Interviewer: Which surface of the target does the binder cover?

Designer: A patch of helices, strands and loops, mixing nonpolar and charged side chains, on a BRCT domain-containing protein from Vagococcus. The structures are models, so every effect on binding is a prediction, not a measurement.

Interviewer: The target is: MNIKNETVVFTGTLITMSRKQAQALVFSLGGKIQKNISKSTTILVVGNLQGDLFTEKVSSKKIETAIKINDKQESIKMIDEKTFFSLIKDNLYLLHSNL

The starting nanobody, numbered sequentially rather than by an antibody scheme, is: QVQLVESGGGLVQAGGSLRLSCAASGRTSSIKIVGWFRQAPGKEREFVAAINWSDGSTYYADSVKGRFTISRDNAKNTVYLQMNSLKPEDTAVYYCAATLILIGSPSGAQYYLYWGQGTQVTVSS

Here is the predicted structure of the unmutated complex.
């Protein structure tokens, strides 16, 4: 999966980095960032929702919206933080291999 | 949406076996992982086992490795937990859970979006 073809939205709290740092990684690899889910979104990164249980209506809404869009066009991959980090690793390896 | 219904719980003597079933219905084609969790009175819910819906990869908590086997029947949208060599420590309510999120570590309960109502397993000494 090449990040330069992806449009990424985040929900929930990341353990390893801030949201701003995660967004900077996506941008640096040529990906697009959105604040909210849209029909052009291709990846939803789901962080820790347990710490946000009483405020998770916003995070639950992004997941619910992604599910609704996927019912019609099956276009949004929902992934956890570990999978997101693996994606970053793979794209960095790809860049390195092209040197 | 996805609905999950557990069955197969009951009372069994130590050393015995039980087979739990989790029947999935609704939007089952979107499921990425089905897992089993358990909760004993006064304890936190803990991971037991999980199976990747597409490639069949399985994952187990250390406490159940070698004794429990998770499997699936895709034709019936059903996941099974075969529990052998049961111990009193296995006494708990067992919950089936499913997620639409592709997760790298399937033991994290917070990523499971749909939960069954649970089935009681009681292992007597």
């Amino acid at each position: 999966m090449n990040i330069k073809n992806e449009t990424v939205v985040f929900t929930g709290t990341l353990i390893t980095m801030s949201r701003k740092q995660a967004q900077a990684l996506v941008f640096s690899l040529g990906g697009k960032i959105q604040k909210n889910i849209s029909k052009s979104t291709t990846i939803l990164v789901v962080g820790n929702l347990q710490g946000d249980l009483f405020t998770e209506k916003v995070s639950s809404k992004k997941i619910e919206t992604a599910i609704k869009i996927n019912d019609k066009q099956e276009s949004i991959k929902m992934i956890d933080e570990k999978t997101f980090f693996s994606l970053i690793k793979d794209n960095l390896y790809l860049l390195h291999s092209n040197l | 949406q996805v609905q999950l219904v557990e069955s197969g719980g009951g009372l069994v003597q130590a050393g015995g076996s039980l087979r739990l079933s989790c029947a999935a219905s609704g939007r089952t084609s979107s499921i990425k992982i089905v897992g089993w969790f358990r909760q004993a009175p006064g304890k936190e819910r803990e991971f037991v086992a999980a199976i990747n819906w597409s490639d069949g990869s399985t994952y187990y908590a250390d406490s159940v490795k070698g004794r429990f086997t998770i499997s699936r029947d895709n034709a019936k949208n059903t996941v099974y937990l075969q529990m052998n060599s049961l111990k009193p420590e296995d006494t708990a309510v067992y919950y089936c859970a499913a997620t639409l999120i592709l997760i790298g570590s399937p033991s994290g309960a917070q990523y499971y979006l749909y939960w069954g109502q649970g089935t009681q397993v009681t292992v007597s000494s």

What about G104L? In the binder's CDR3 loop, the Gly104 backbone hydrogen-bonds to target Asp80 and Thr83.

Designer: That candidate ranks lower than the start. Leucine rests against target Lys82 and Thr83 and keeps the Asp80 bond, but loses the one to Thr83. Glycine may permit a backbone shape that leucine resists.

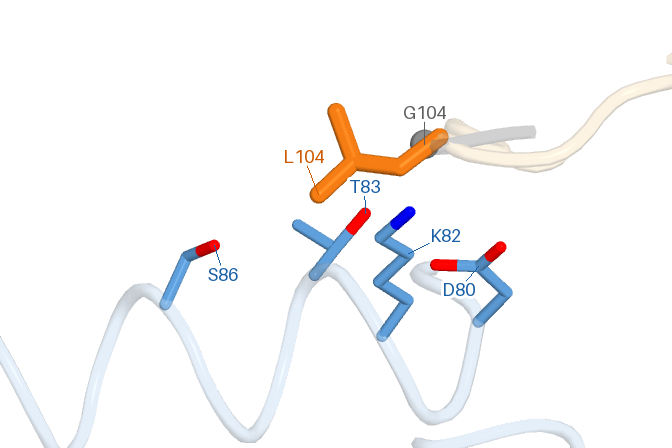
G104L beside target Asp80, Lys82 and Thr83, with the old side chain gray, the new one orange and target residues blue. Dashes in these pictures mark polar contacts in a single prediction; only those that persist from model to model count as bonds in the text.

Interviewer: And L100Y? Binder Leu100, also in CDR3, lies against target Ile67 and Met78.

Designer: It is a better predicted binder and becomes the best design so far. Tyrosine touches the same pair, perhaps covering them more fully with its ring. Binder Arg27, in CDR1, also gains a hydrogen bond to the target's Asn70 backbone.

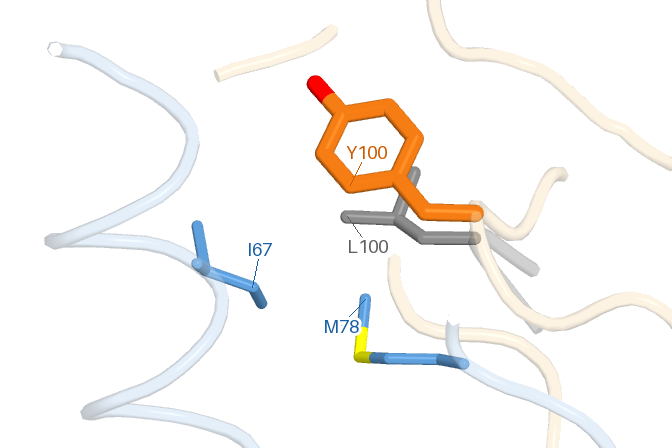
L100Y with target Ile67 and Met78.

Interviewer: What does Y111L do on top of that? The CDR3 tyrosine touches target Val46 and Gly47.

Designer: It ranks higher and is kept. Leucine meets target Leu49 and Asp80 instead, and binder Gln110 now touches target Asn48. A smaller nonpolar side chain may let these loops settle together.

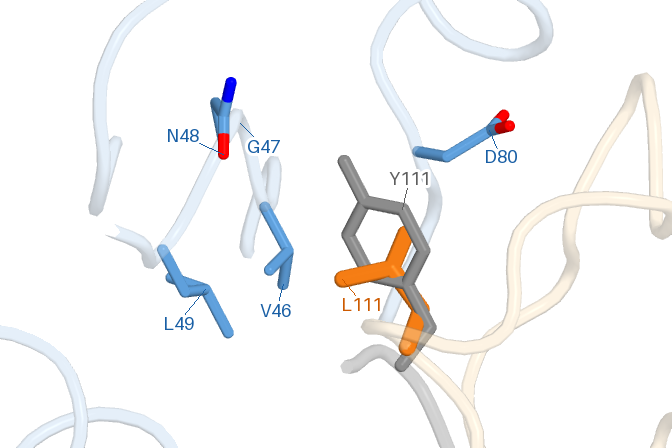
Y111L among target Val46, Gly47, Leu49 and Asp80.

Interviewer: How about L113M, where the CDR3 leucine only grazes target Ile67?

Designer: The ranking hardly moves, so leucine stays. Methionine brushes target Ile63 and Ile67, probably too lightly to matter. Binder Arg27 and Ser30 lose their links to target Glu74 without evident cost.

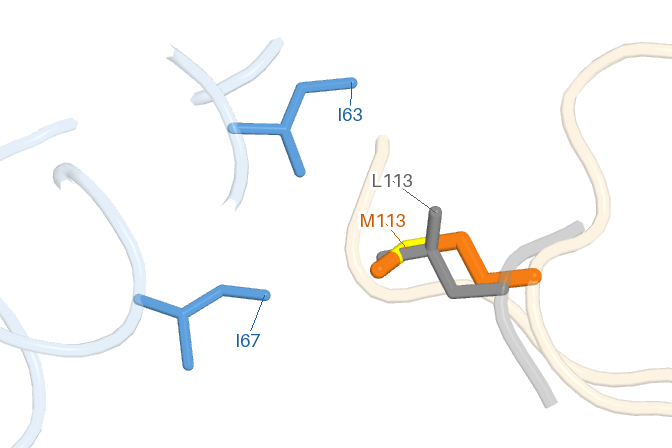
L113M near target Ile63 and Ile67.

Interviewer: Binder Ile101 sits against the target's strand residues Val46, Met78 and Ile79. What happens with I101P?

Designer: It is a far poorer predicted binder, and the model cannot place it reliably. Proline restricts the backbone and lacks an amide hydrogen, so it may disrupt both this packing and the backbone pairing of neighboring binder Leu102 with target Met78 and Asp80.

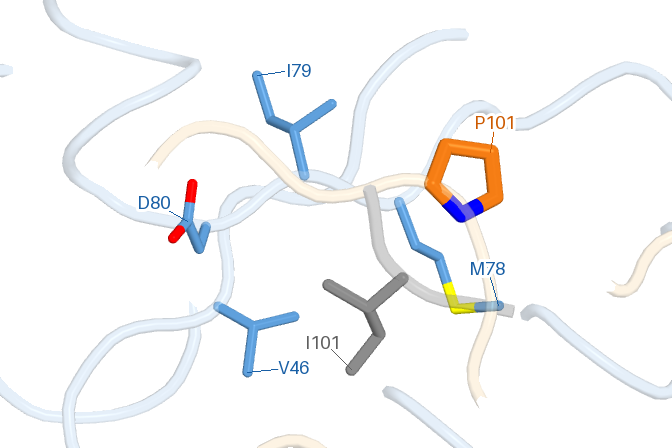
I101P laid onto the earlier design's pose, by target Val46, Met78 and Ile79.

Interviewer: And R27K? The arginine bonds to the target's Asn70 backbone and forms salt bridges with Asp71 and Glu74.

Designer: It ranks about level, and arginine stays. Lysine keeps only the Glu74 bridge, suggesting that the other contacts add little.

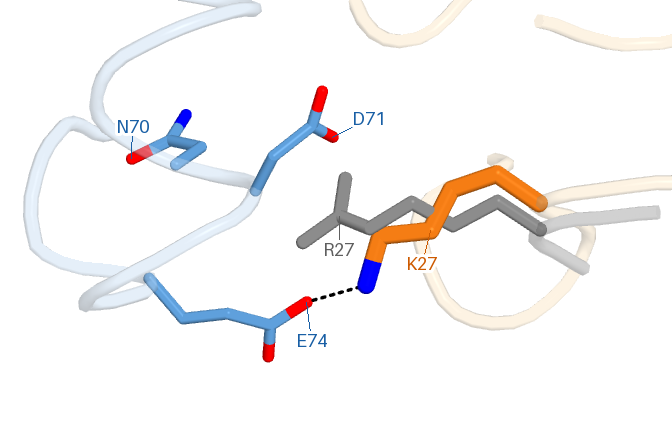
R27K facing target Asn70, Asp71 and Glu74.

Interviewer: What about I103L, where the CDR3 isoleucine leans on target Asp80?

Designer: This candidate ranks higher and is carried forward. Leucine still touches Asp80, while binder Ser105 gains a backbone hydrogen bond to that residue and binder Leu111 reaches target Val46. Moving the side chain's branch away from the backbone may help the loop seat itself.

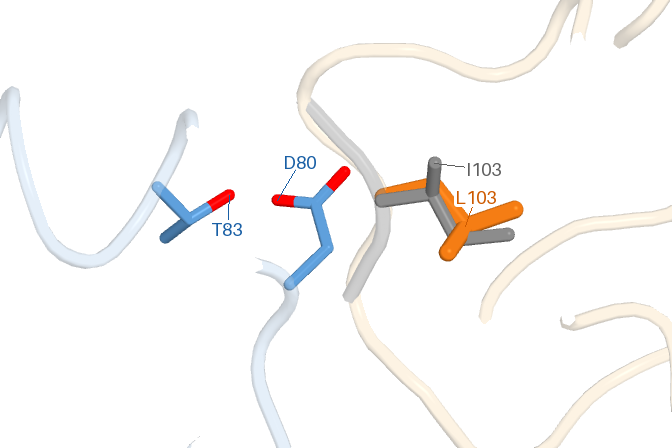
I103L beside target Asp80 and Thr83.

Interviewer: Binder Leu111 now touches target Val46 and Leu49. How does L111I fare?

Designer: It ranks far lower than the best design so far. Isoleucine keeps Leu49 but loses Val46. Elsewhere, binder Arg45 meets target Phe54, and binder Arg27 loses its bond to target Asn70. Branching near the backbone may shift the whole binder.

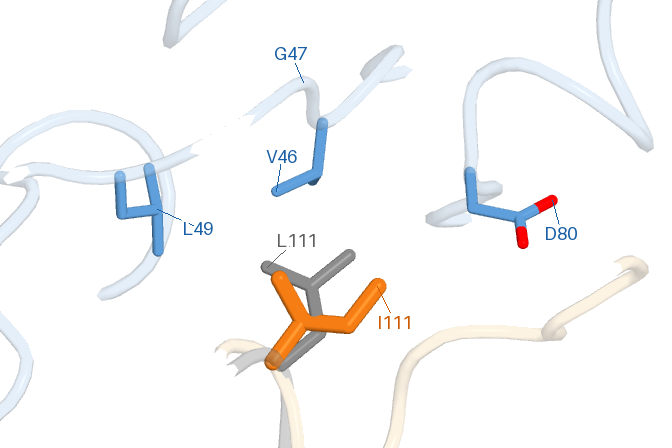
L111I with target Val46 and Leu49.

Interviewer: And L113R? That leucine currently skims target Val58, Ile63 and Ile67.

Designer: The result is a poorer predicted binder. Arginine lies against target Leu53, binder Arg27 loses its bonds to target Asn70 and Glu74, and binder Ile101 leaves target Asp80. A charge probably suits these nonpolar surroundings badly.

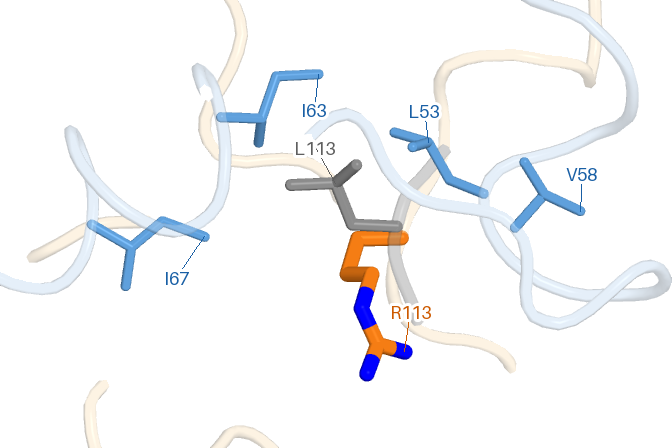
L113R among target Leu53, Val58, Ile63 and Ile67.

Interviewer: What does R27K do with I103L in place? The arginine still engages target Asn70, Asp71 and Glu74.

Designer: Predicted binding is essentially unchanged, and the mutation is not kept. This time lysine bridges only to Asp71, so one salt bridge to either acid may suffice.

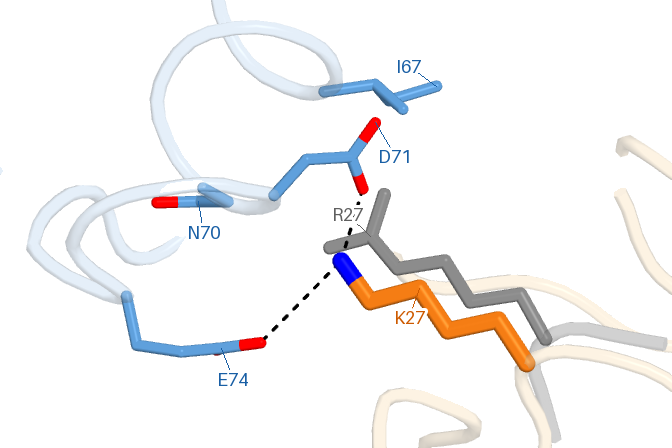
R27K near target Ile67, Asn70, Asp71 and Glu74.

Interviewer: How about I101L? The isoleucine contacts target Val46, Met78, Ile79 and Asp80.

Designer: It ranks lower. Leucine holds only Val46 and Met78. Binder Leu102 picks up target Ile79, but binder Leu111 loses target Leu49. Isoleucine's shape, and its preference for an extended backbone, probably fit these strands better.

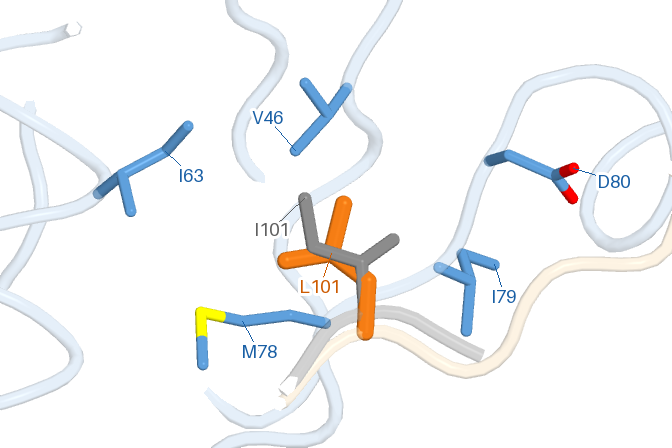
I101L against target Val46, Met78, Ile79 and Asp80.

Interviewer: In CDR1, binder Ser30 is just within reach of target Glu74. What comes of S30N?

Designer: No real change in rank, so serine stays. Asparagine's contact with Glu74 is equally faint, which suggests a peripheral position.

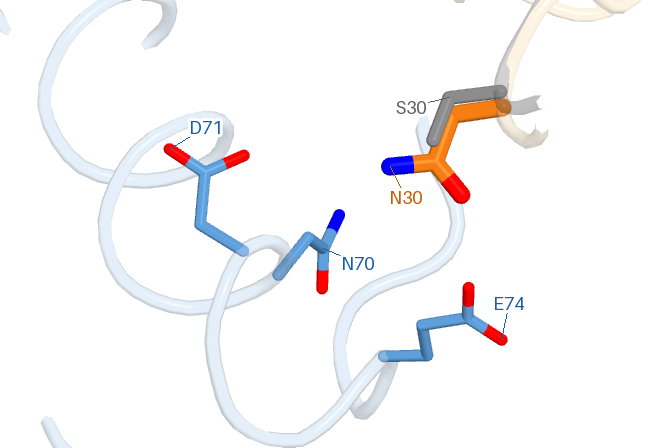
S30N near target Glu74.

Interviewer: And S30R, from that same light contact?

Designer: It also ranks about the same and is set aside. Arginine touches target Asn70 and forms a salt bridge with Asp71, but binder Arg27 loses its bonds to target Asn70 and Glu74. The gains and losses may cancel.

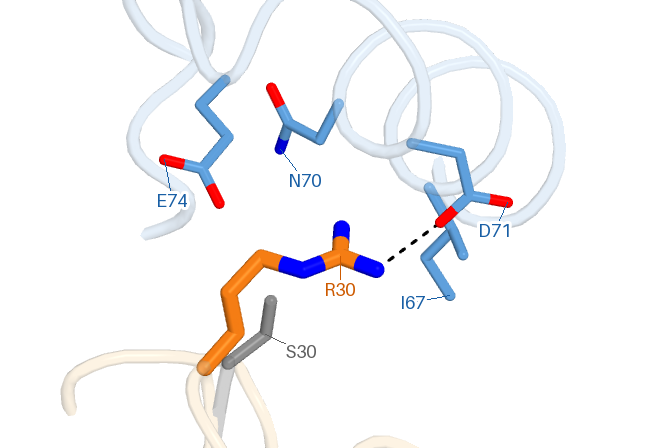
S30R with target Asn70, Asp71 and Glu74.

Interviewer: What about G104E, replacing the glycine whose backbone bonds to target Asp80 and Thr83?

Designer: That makes a poorer predicted binder. Glutamate keeps the Asp80 bond, touches target Lys82 and Thr83, and hydrogen-bonds to target Ser86. As with leucine, though, the backbone bond to Thr83 disappears, and the added contacts apparently do not compensate.

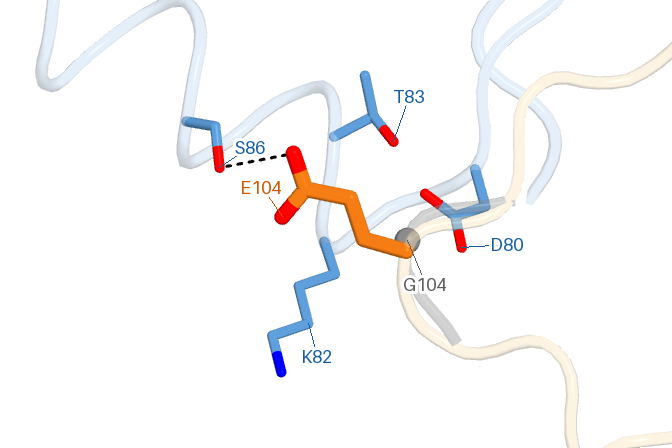
G104E beside target Asp80, Lys82, Thr83 and Ser86.

Interviewer: Binder Leu103 rests on target Asp80. How does L103R do?

Designer: It ranks far lower, with no trustworthy placement from which to read contacts. Although Asp80 offers an opposite charge, the site may need a compact nonpolar side chain and have no room for arginine.

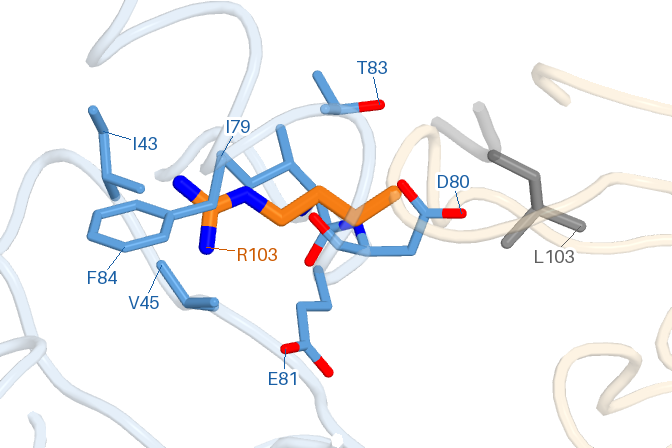
L103R laid onto the earlier design's pose, near target Ile79, Asp80, Thr83 and Phe84.

Interviewer: And S105Y, where the CDR3 serine's backbone bonds to target Asp80?

Designer: This candidate is a poorer predicted binder. Tyrosine keeps that bond, so the contacts do not explain the drop.

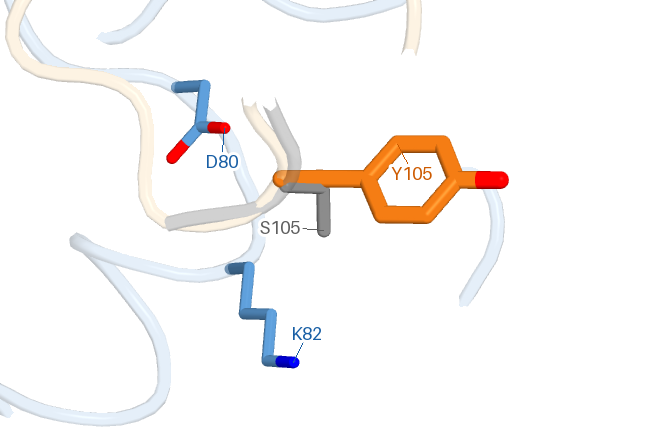
S105Y with target Asp80 and Lys82.

Interviewer: What does G104L do in the best design so far, where the glycine still bonds to target Asp80 and Thr83?

Designer: It ranks lower here too. Leucine again touches target Lys82 and Thr83 while giving up the Thr83 hydrogen bond, and binder Ile101 loses target Asp80. The repeated loss of that bond suggests that backbone geometry matters more here than extra packing.

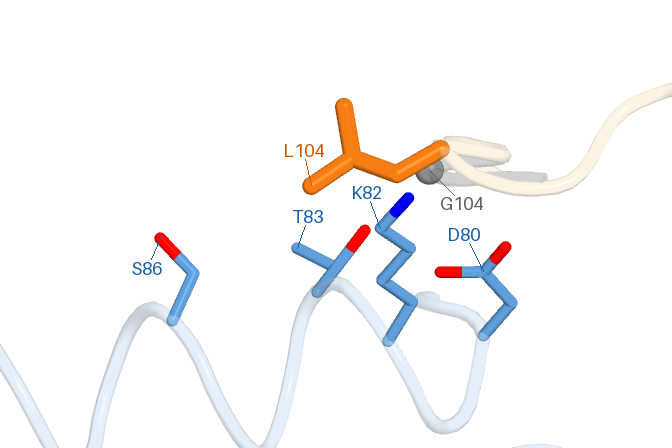
G104L among target Asp80, Lys82, Thr83 and Ser86.

Interviewer: Which design is best overall?

Designer: The one carrying L100Y, Y111L and I103L. It is a far better predicted binder than the start, with a confidently modeled interface. Its sequence is: QVQLVESGGGLVQAGGSLRLSCAASGRTSSIKIVGWFRQAPGKEREFVAAINWSDGSTYYADSVKGRFTISRDNAKNTVYLQMNSLKPEDTAVYYCAATYILLGSPSGAQLYLYWGQGTQVTVSS

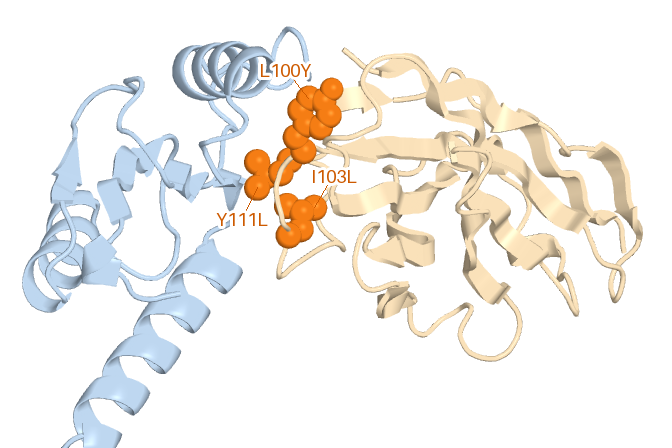
The final complex, with the target pale blue, the binder pale orange and side chains that differ from the start as orange spheres.

Interviewer: So what does this target want from a binder?

Designer: The predictions favor a CDR3 that pairs with the target's backbone and packs closely around it. Binder Leu102 pairs with target Met78 and Asp80, while the backbones of binder Gly104 and Ser105 bond to Asp80, the glycine also reaching target Thr83. On the binder, they favor tyrosine at 100 over target Ile67 and Met78, isoleucine at 101 against the strands, leucine at 103 by target Asp80, and leucine at 111 against target Val46 and Leu49. Shape counts, since leucine and isoleucine are not interchangeable at 101, 103 or 111.

The binder's edges look more tolerant: arginine or lysine serves at 27 near the target's acids, 30 accepts asparagine or arginine, and 113 accepts methionine. The predictions argue against proline at 101, arginine at 103 or 113, tyrosine at 105, and trading Gly104 for leucine or glutamate.